Q: The target is a DUF2493 domain-containing protein from a marine sediment metagenome.

Target sequence: MKVGFTGTRQGMTDVQCARLELALKELGATEFHHGDCIGADFQAALIVQGMEGIKIVCHPPENPKFRANVPLRPGDTIFPTRHYIERNHDIVDACEHLLVAPLYNAETQRSGTWATYRYAVSRKLPITIIKR

Starting minibinder: QPITFAEYVAKARQIVKEMRKTVGDDDDDGGGDEDDPNDKLSKENEAKREELRQQWREFKKIFMEQKKAQ

This is the structural model for those sequences.
Amino acid sequence: MKVGFTGTRQGMTDVQCARLELALKELGATEFHHGDCIGADFQAALIVQGMEGIKIVCHPPENPKFRANVPLRPGDTIFPTRHYIERNHDIVDACEHLLVAPLYNAETQRSGTWATYRYAVSRKLPITIIKR
Amino acid sequence: QPITFAEYVAKARQIVKEMRKTVGDDDDDGGGDEDDPNDKLSKENEAKREELRQQWREFKKIFMEQKKAQ
């Protein structure tokens, strides 16, 4: 299953990390698509590198200030950089399921995570919210 | 002592926290404005990020070698 990921630059809690691993196993993930941002994207990508049988597909942002540059493995792929909105849409459009790791306590103003969630809803993509 | 997956995840979280320090305190959540030409990454912060990526590569190598031996 091709699984997309969106999360905040604040990163994930230990509980969210455990829930991410479990969700990927239960979905039978074979691809993991992430935005290569500092924070949750980077954290999730590192966790996936420690799991078996999951190819990483990197959708990097244009701004190098926020780009994590996750070290690529043989067989991993990377797309050209794109503007963050289009990059988030590409992740949703390439995948069969979206994992959302939101910042604790509610949707914040100008949240890319919640905007990606709403786009996935509009595309009728299955979604799992990885609660804190 | 073998590295557990829980210890692997804890190391990843440590690296992520250190990497986050290279973006400053006034950044907003949600991807930011990628077209801002004044939003540059300093050479010092670039070097720090590469150091953190190298620490991760070395740690992951040990974890993966240990995993293959099992």

A: All structures and binding effects here are computational predictions, with no experimental measurements behind them.

Q: What happens when the binder takes p.Arg13Tyr, p.Asp27Glu and p.Leu41Lys together?

A: This mutant is expected to reduce affinity sharply, and it has no reliable docked position. In the parent, Arg13 on the first helix forms a salt bridge with target Asp14, while loop residues Asp27 and Leu41 make little or no contact. Uncharged tyrosine cannot keep that bridge, but no single mutation can be blamed.

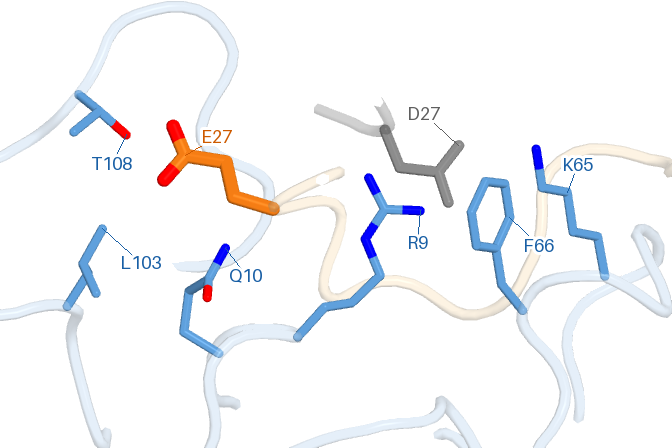
The p.Asp27Glu site near target Arg9, Gln10 and Lys65, with the mutant laid onto the parent's pose, the old side chain gray, the new one orange and target residues blue. These views use one predicted model apiece and draw its polar contacts as dashes; a bond that most other predictions lack is treated as absent in the text.

Q: What about p.Phe5Pro, early in the first helix?

A: A large drop in affinity is expected, with no convincing complex. Binder Phe5 rests against target Glu21, Gly50 and Met51. Proline lacks the reach to cover that patch and may also disturb the helix.

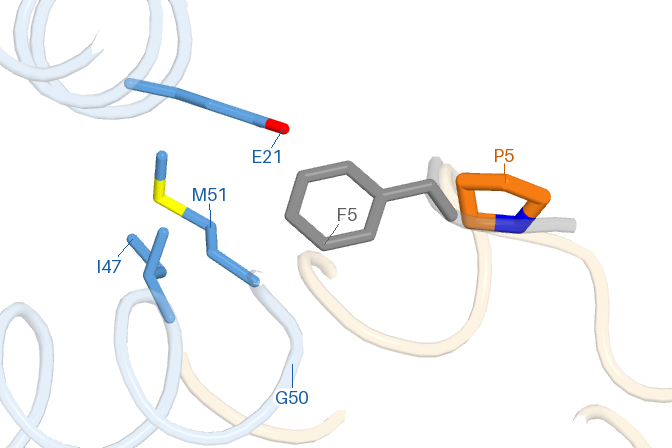
The p.Phe5Pro site with target Glu21, Gly50 and Met51.

Q: How does p.Ala12Ser fare?

A: It probably reduces predicted affinity, though the call is uncertain. Serine touches target Leu46 just as alanine does, and binder Met19 gains contact with target Ala68. A polar hydroxyl may be a poorer neighbor for leucine, but no lost contact accounts for the result.

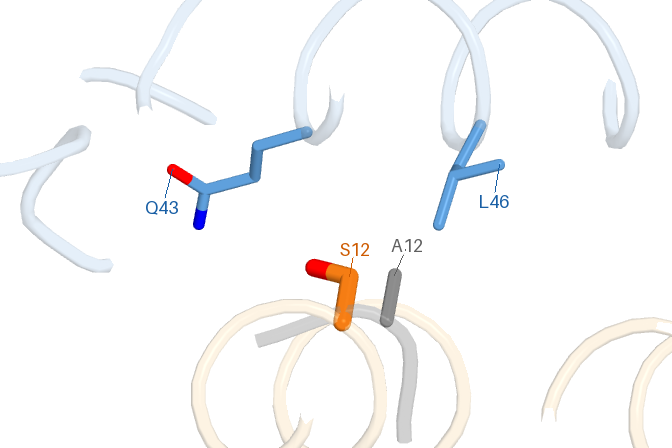
The p.Ala12Ser site with target Gln43 and Leu46.

Q: And p.Arg53Ala, on the second helix?

A: That is expected to reduce affinity. Binder Arg53 hydrogen-bonds to the backbone of target Ala68 and lies against Asn69, whereas alanine makes no lasting contact. Binder Arg49 also loses its bond to the target's Pro64 backbone. Binder Trp56 gains packing on target Phe42, Val70 and Pro71, apparently too little to compensate.

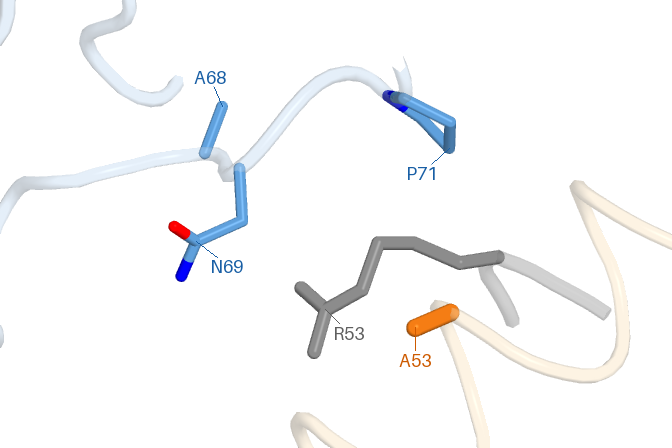
The p.Arg53Ala site with target Ala68, Asn69 and Pro71.

Q: What comes of combining p.Val16Ile, p.Gly31Asn and p.Gly32Ser?

A: Affinity is expected to fall steeply, and the binder's placement becomes uncertain. Val16, on its first helix, sits against target Gly39, Phe42 and Gln43, while both loop glycines graze target Arg9. Isoleucine may crowd the helix contact, or losing the glycines may restrict the loop; this mutant cannot separate the two.

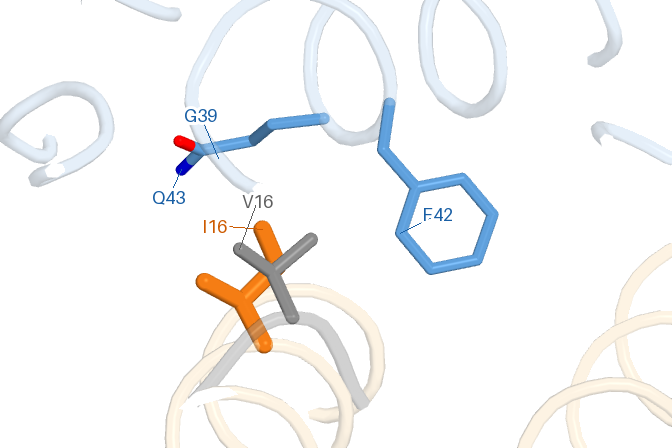
The p.Val16Ile site with target Gly39, Phe42 and Gln43, the mutant laid onto the parent's pose.

Q: What does p.Lys67Glu do?

A: It is expected to reduce affinity greatly, leaving no dependable pose. Near the end of the second helix, binder Lys67 forms a salt bridge with target Glu52 and a hydrogen bond to the Gly50 backbone. Glutamate would put two negative charges together and cannot donate that bond.

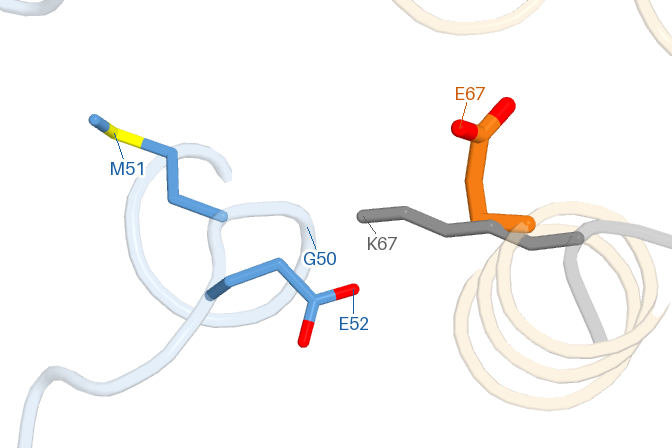
The p.Lys67Glu site with target Gly50, Met51 and Glu52, the mutant laid onto the parent's pose.

Q: How about p.Met19Trp, in the first helix?

A: A heavy loss of affinity is expected, without a credible docked structure. Binder Met19 nestles against target Ile38 and Phe42. Tryptophan is also hydrophobic, but its broad, rigid rings may not fit where a flexible methionine does.

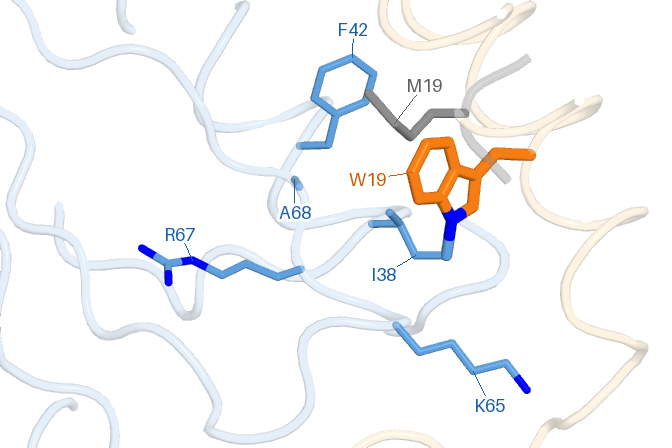
The p.Met19Trp site with target Ile38, Phe42 and Ala68.

Q: And p.Met19Ser at the same position?

A: This too is expected to reduce affinity severely, again with no settled pose. Short, polar serine would leave target Ile38 and Phe42 poorly covered. Together, the two mutants suggest that this site needs both nonpolar character and a suitable size.

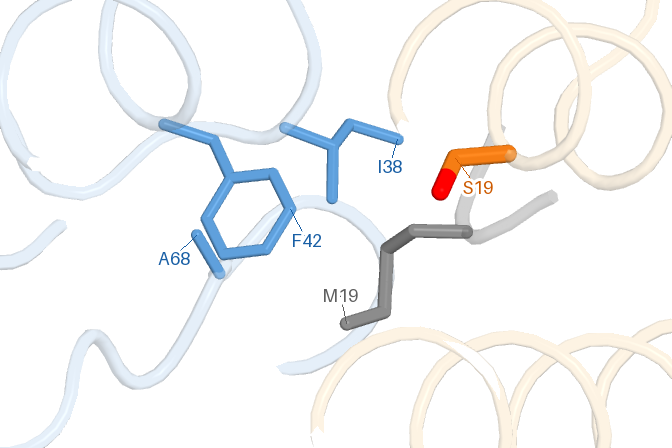
The p.Met19Ser site with target Ile38, Phe42 and Ala68.

Q: What is the effect of p.Val23Ala, late in the first helix?

A: It is expected to enhance affinity, so this mutant becomes the parent. Valine touches target Ile38, Lys65 and Phe66, and alanine keeps only Lys65. Binder Asp39 gains packing on target Asn63 but loses its salt bridge to Lys65. These contacts do not explain the gain, though alanine's compactness and preference for helices may help.

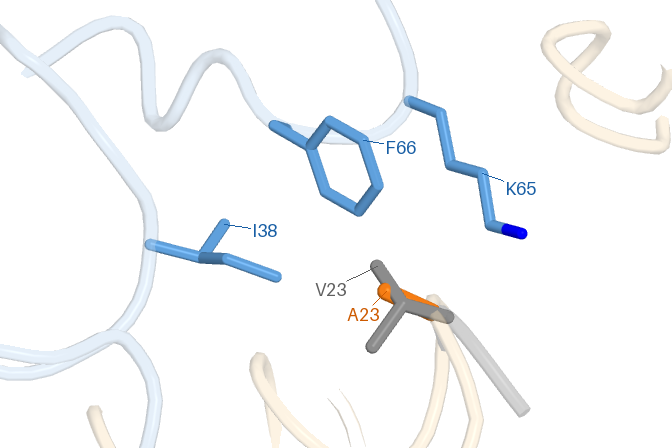
The p.Val23Ala site with target Ile38, Lys65 and Phe66.

Q: How does p.Phe5Tyr compare with that parent?

A: Affinity is expected to drop markedly. Tyrosine hydrogen-bonds to target Glu21 but gives up phenylalanine's contacts with Gly50 and Met51, and binder Tyr8 and Val9 both lose target Ile47. The hydroxyl seems to draw the ring off its nonpolar seat. Added salt bridges, from binder Asp26 and Asp39 to target Arg9 and Lys65 respectively, do not rescue it.

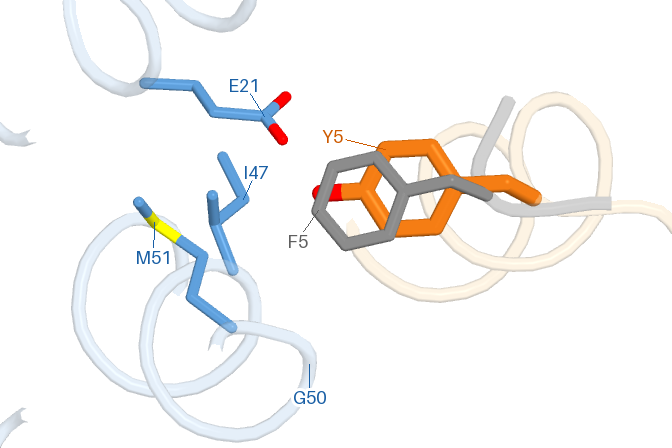
The p.Phe5Tyr site with target Glu21, Ile47, Gly50 and Met51.

Q: What about p.Arg49Phe, on the second helix?

A: The expected reduction in affinity is large, and no trustworthy pose emerges. Binder Arg49 hydrogen-bonds to the backbone of target Pro64, Lys65 and Arg67. A phenyl ring has no donors to offer this loop, which likely removes an anchor.

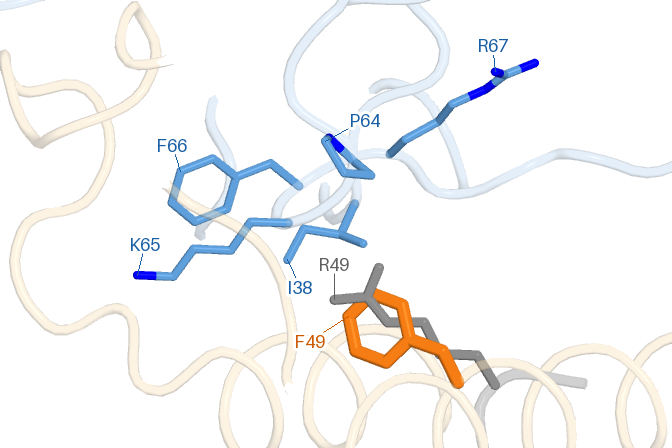
The p.Arg49Phe site with target Pro64, Lys65 and Arg67.

Q: What follows from p.Tyr8Asn, in the first helix?

A: It is expected to reduce affinity substantially, with docking left unresolved. Binder Tyr8 lies across target Leu46, Ile47 and Gly50 and hydrogen-bonds to the backbone at Leu46 and Gly50. Asparagine can form hydrogen bonds, but presumably cannot replace the ring's broad surface.

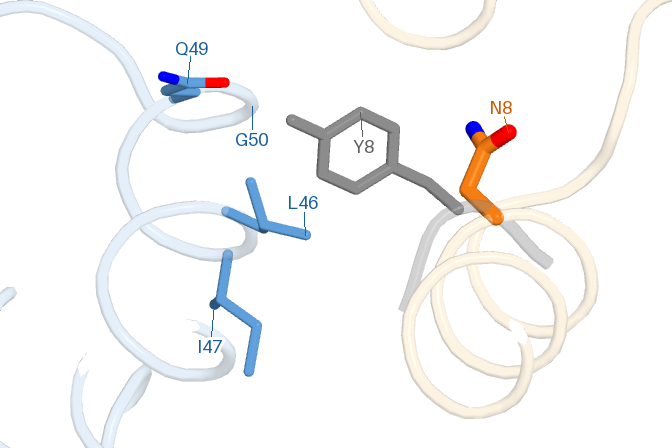
The p.Tyr8Asn site with target Leu46, Ile47 and Gly50, the mutant laid onto the parent's pose.

Q: What does p.Asp27Glu do by itself?

A: Expected affinity is essentially unchanged, and the parent stays. Aspartate only brushes target Arg9 and Gln10, while glutamate makes a backbone hydrogen bond with Gln10. Other loop contacts shift too, with binder Asp35 bonding to target His83, for no net benefit. This hints that the earlier triple mutant suffered from its other mutations, although its parent was different.

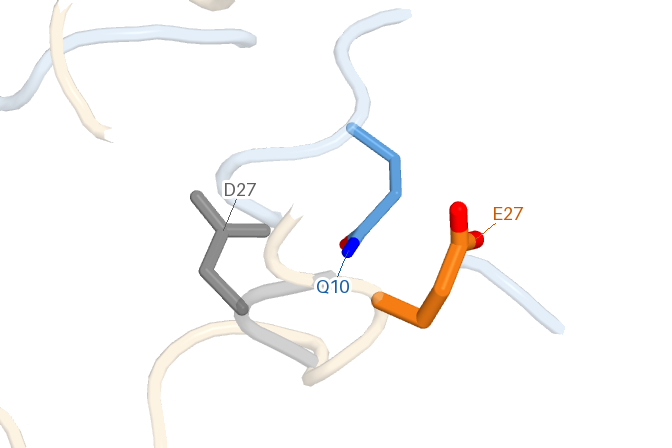
The p.Asp27Glu site with target Gln10, the parent laid onto the mutant's pose.

Q: And p.Tyr8Ala?

A: Much lower affinity is expected, and the binder finds no clear seat. A methyl group cannot span target Leu46, Ile47 and Gly50 as tyrosine does. Since small polar and small nonpolar replacements both fare badly, the large ring appears to matter.

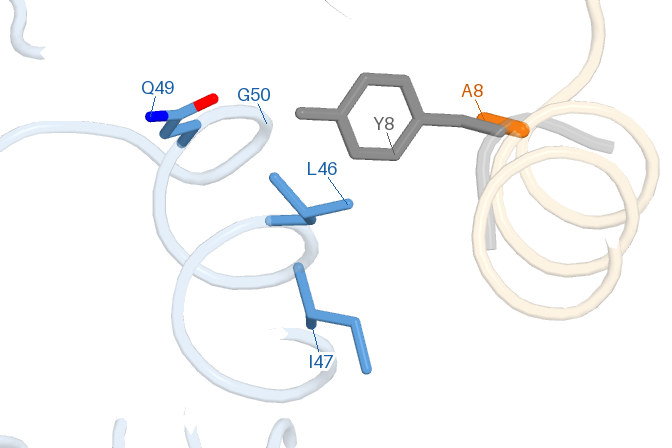
The p.Tyr8Ala site with target Leu46, Ile47 and Gly50, the mutant laid onto the parent's pose.

Q: How does p.Val16Ala turn out?

A: This mutation is expected to enhance affinity and joins p.Val23Ala in the parent. Alanine keeps valine's contacts with target Phe42 and Gln43 but leaves Gly39. Binder Arg13 now bonds to the backbone of target Met12 and touches Thr13 and Gln43, while binder Ala23 loses target Lys65. A smaller side chain may let the helix settle more comfortably.

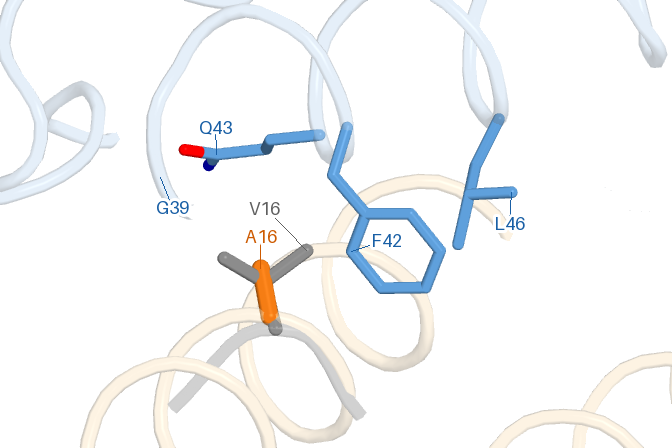
The p.Val16Ala site with target Gly39, Phe42 and Gln43.

Q: What about p.Gly30Asp, in the loop?

A: No real change in affinity is expected, so it is not kept. Glycine has no stable partner, and aspartate reaches target Ser111, a contact that seems to add little.

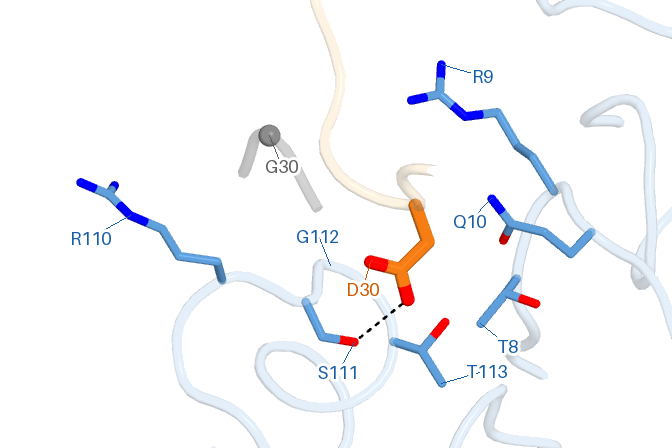
The p.Gly30Asp site with target Arg110, Ser111 and Gly112, the parent laid onto the mutant's pose.

Q: And p.Asp35Glu, further along the loop?

A: Expected affinity stays about level, leaving the parent in place. Binder Asp35 touches target His83 and Tyr84 and bonds to the Tyr84 backbone, but sits near the like charge of Glu62. Glutamate merely skims target Asn63, so lost contacts and relieved repulsion may cancel.

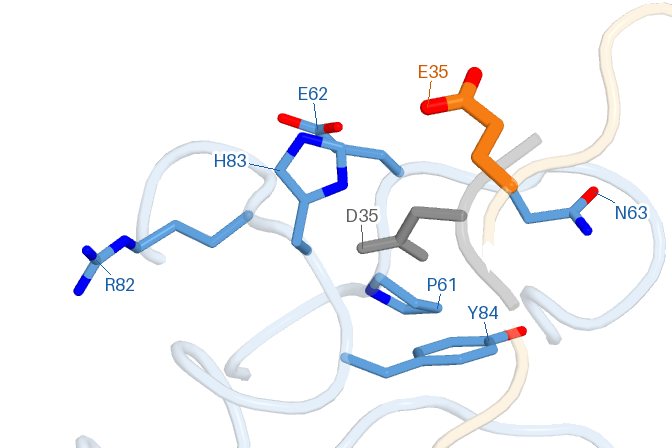
The p.Asp35Glu site with target Glu62, Asn63, His83 and Tyr84.

Q: What happens with p.Tyr8Phe, p.Gly30Asp and p.Lys60Arg together?

A: The combination is expected to enhance affinity, and all three carry forward. Binder Phe8 gives up tyrosine's hydrogen bonds and its Leu46 contact but covers target Ile47, Gln49 and Gly50, suggesting that the hydroxyl is dispensable. On the second helix, Arg60 keeps lysine's bond to target Gln49, and its broader head also reaches Arg73 and bonds to the Pro71 backbone. Binder Asp30 only grazes target Arg110 and Gly112.

Elsewhere, binder Arg53 adds a bond to the target's Asn69 backbone and binder Phe63 meets target Gly50, while binder Arg13 loses its Met12 bond. Because p.Gly30Asp is neutral alone, the gain likely involves one or both of the other mutations.

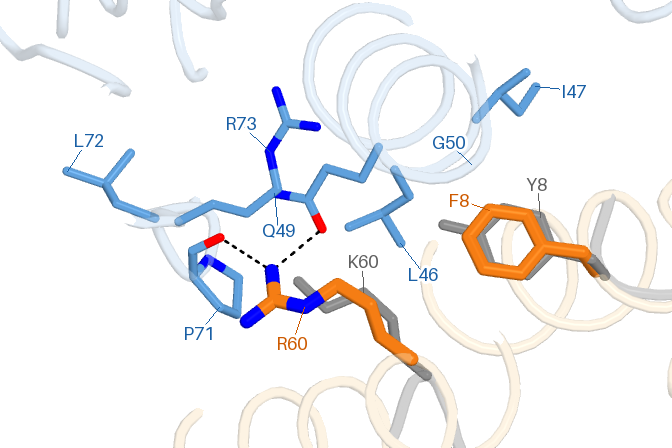
The p.Tyr8Phe and p.Lys60Arg sites with target Ile47, Gln49, Gly50, Pro71 and Arg73.

Q: What does p.Gly32Glu do?

A: It is expected to leave affinity much the same and is not adopted. Both glycine and glutamate make only glancing contact with target Tyr84, so the added charge appears to find no partner in the target.

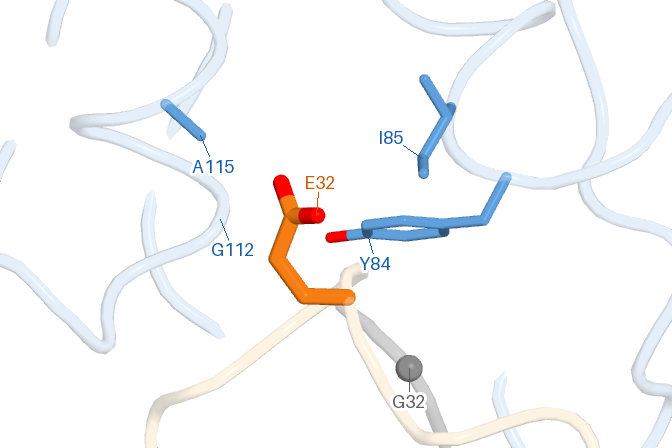
The p.Gly32Glu site with target Tyr84, Ile85 and Gly112.

Q: Which design comes out best overall?

A: The one carrying p.Tyr8Phe, p.Val16Ala, p.Val23Ala, p.Gly30Asp and p.Lys60Arg. Its modelled interface is confident, and it is expected to have far higher affinity than the starting binder.

Final sequence: QPITFAEFVAKARQIAKEMRKTAGDDDDDDGGDEDDPNDKLSKENEAKREELRQQWREFRKIFMEQKKAQ

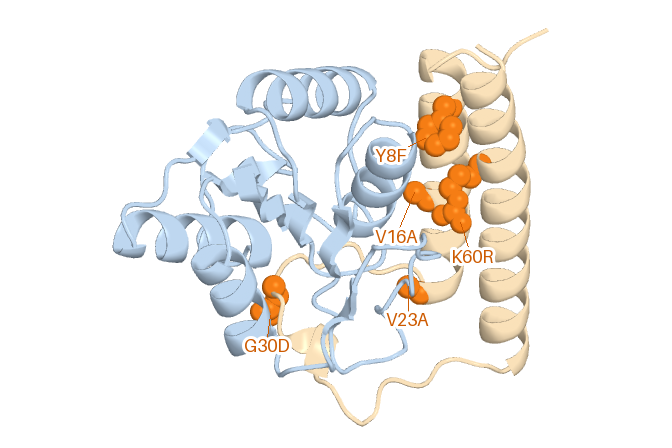
The whole final complex, with the target pale blue, the binder pale orange and side chains that differ from the start as orange spheres.

Q: What does this target want from a binder?

A: The predictions favor a first helix with carefully sized nonpolar side chains. Binder Phe5 and an aromatic ring at position 8 cover the area around target Ile47 and Gly50, and binder Met19 suits target Ile38 and Phe42. Alanine is favored at binder positions 16 and 23, and probably at 12. Binder Arg13 pairs with target Asp14, though its contribution is not isolated.

On the second helix, they favor long, positive hydrogen-bond donors. Binder Arg49 and Arg53 hold the target backbone between Pro64 and Asn69, Arg60 reaches target Gln49 and Pro71, and Lys67 pairs with target Glu52. The single loop mutations at binder positions 27, 30, 32 and 35 make little predicted difference.

The changes to avoid in the binder are proline or tyrosine at 5, small residues at 8, a bulky or small polar residue at 19, loss of arginine at 49 or 53, and a negative charge at 67.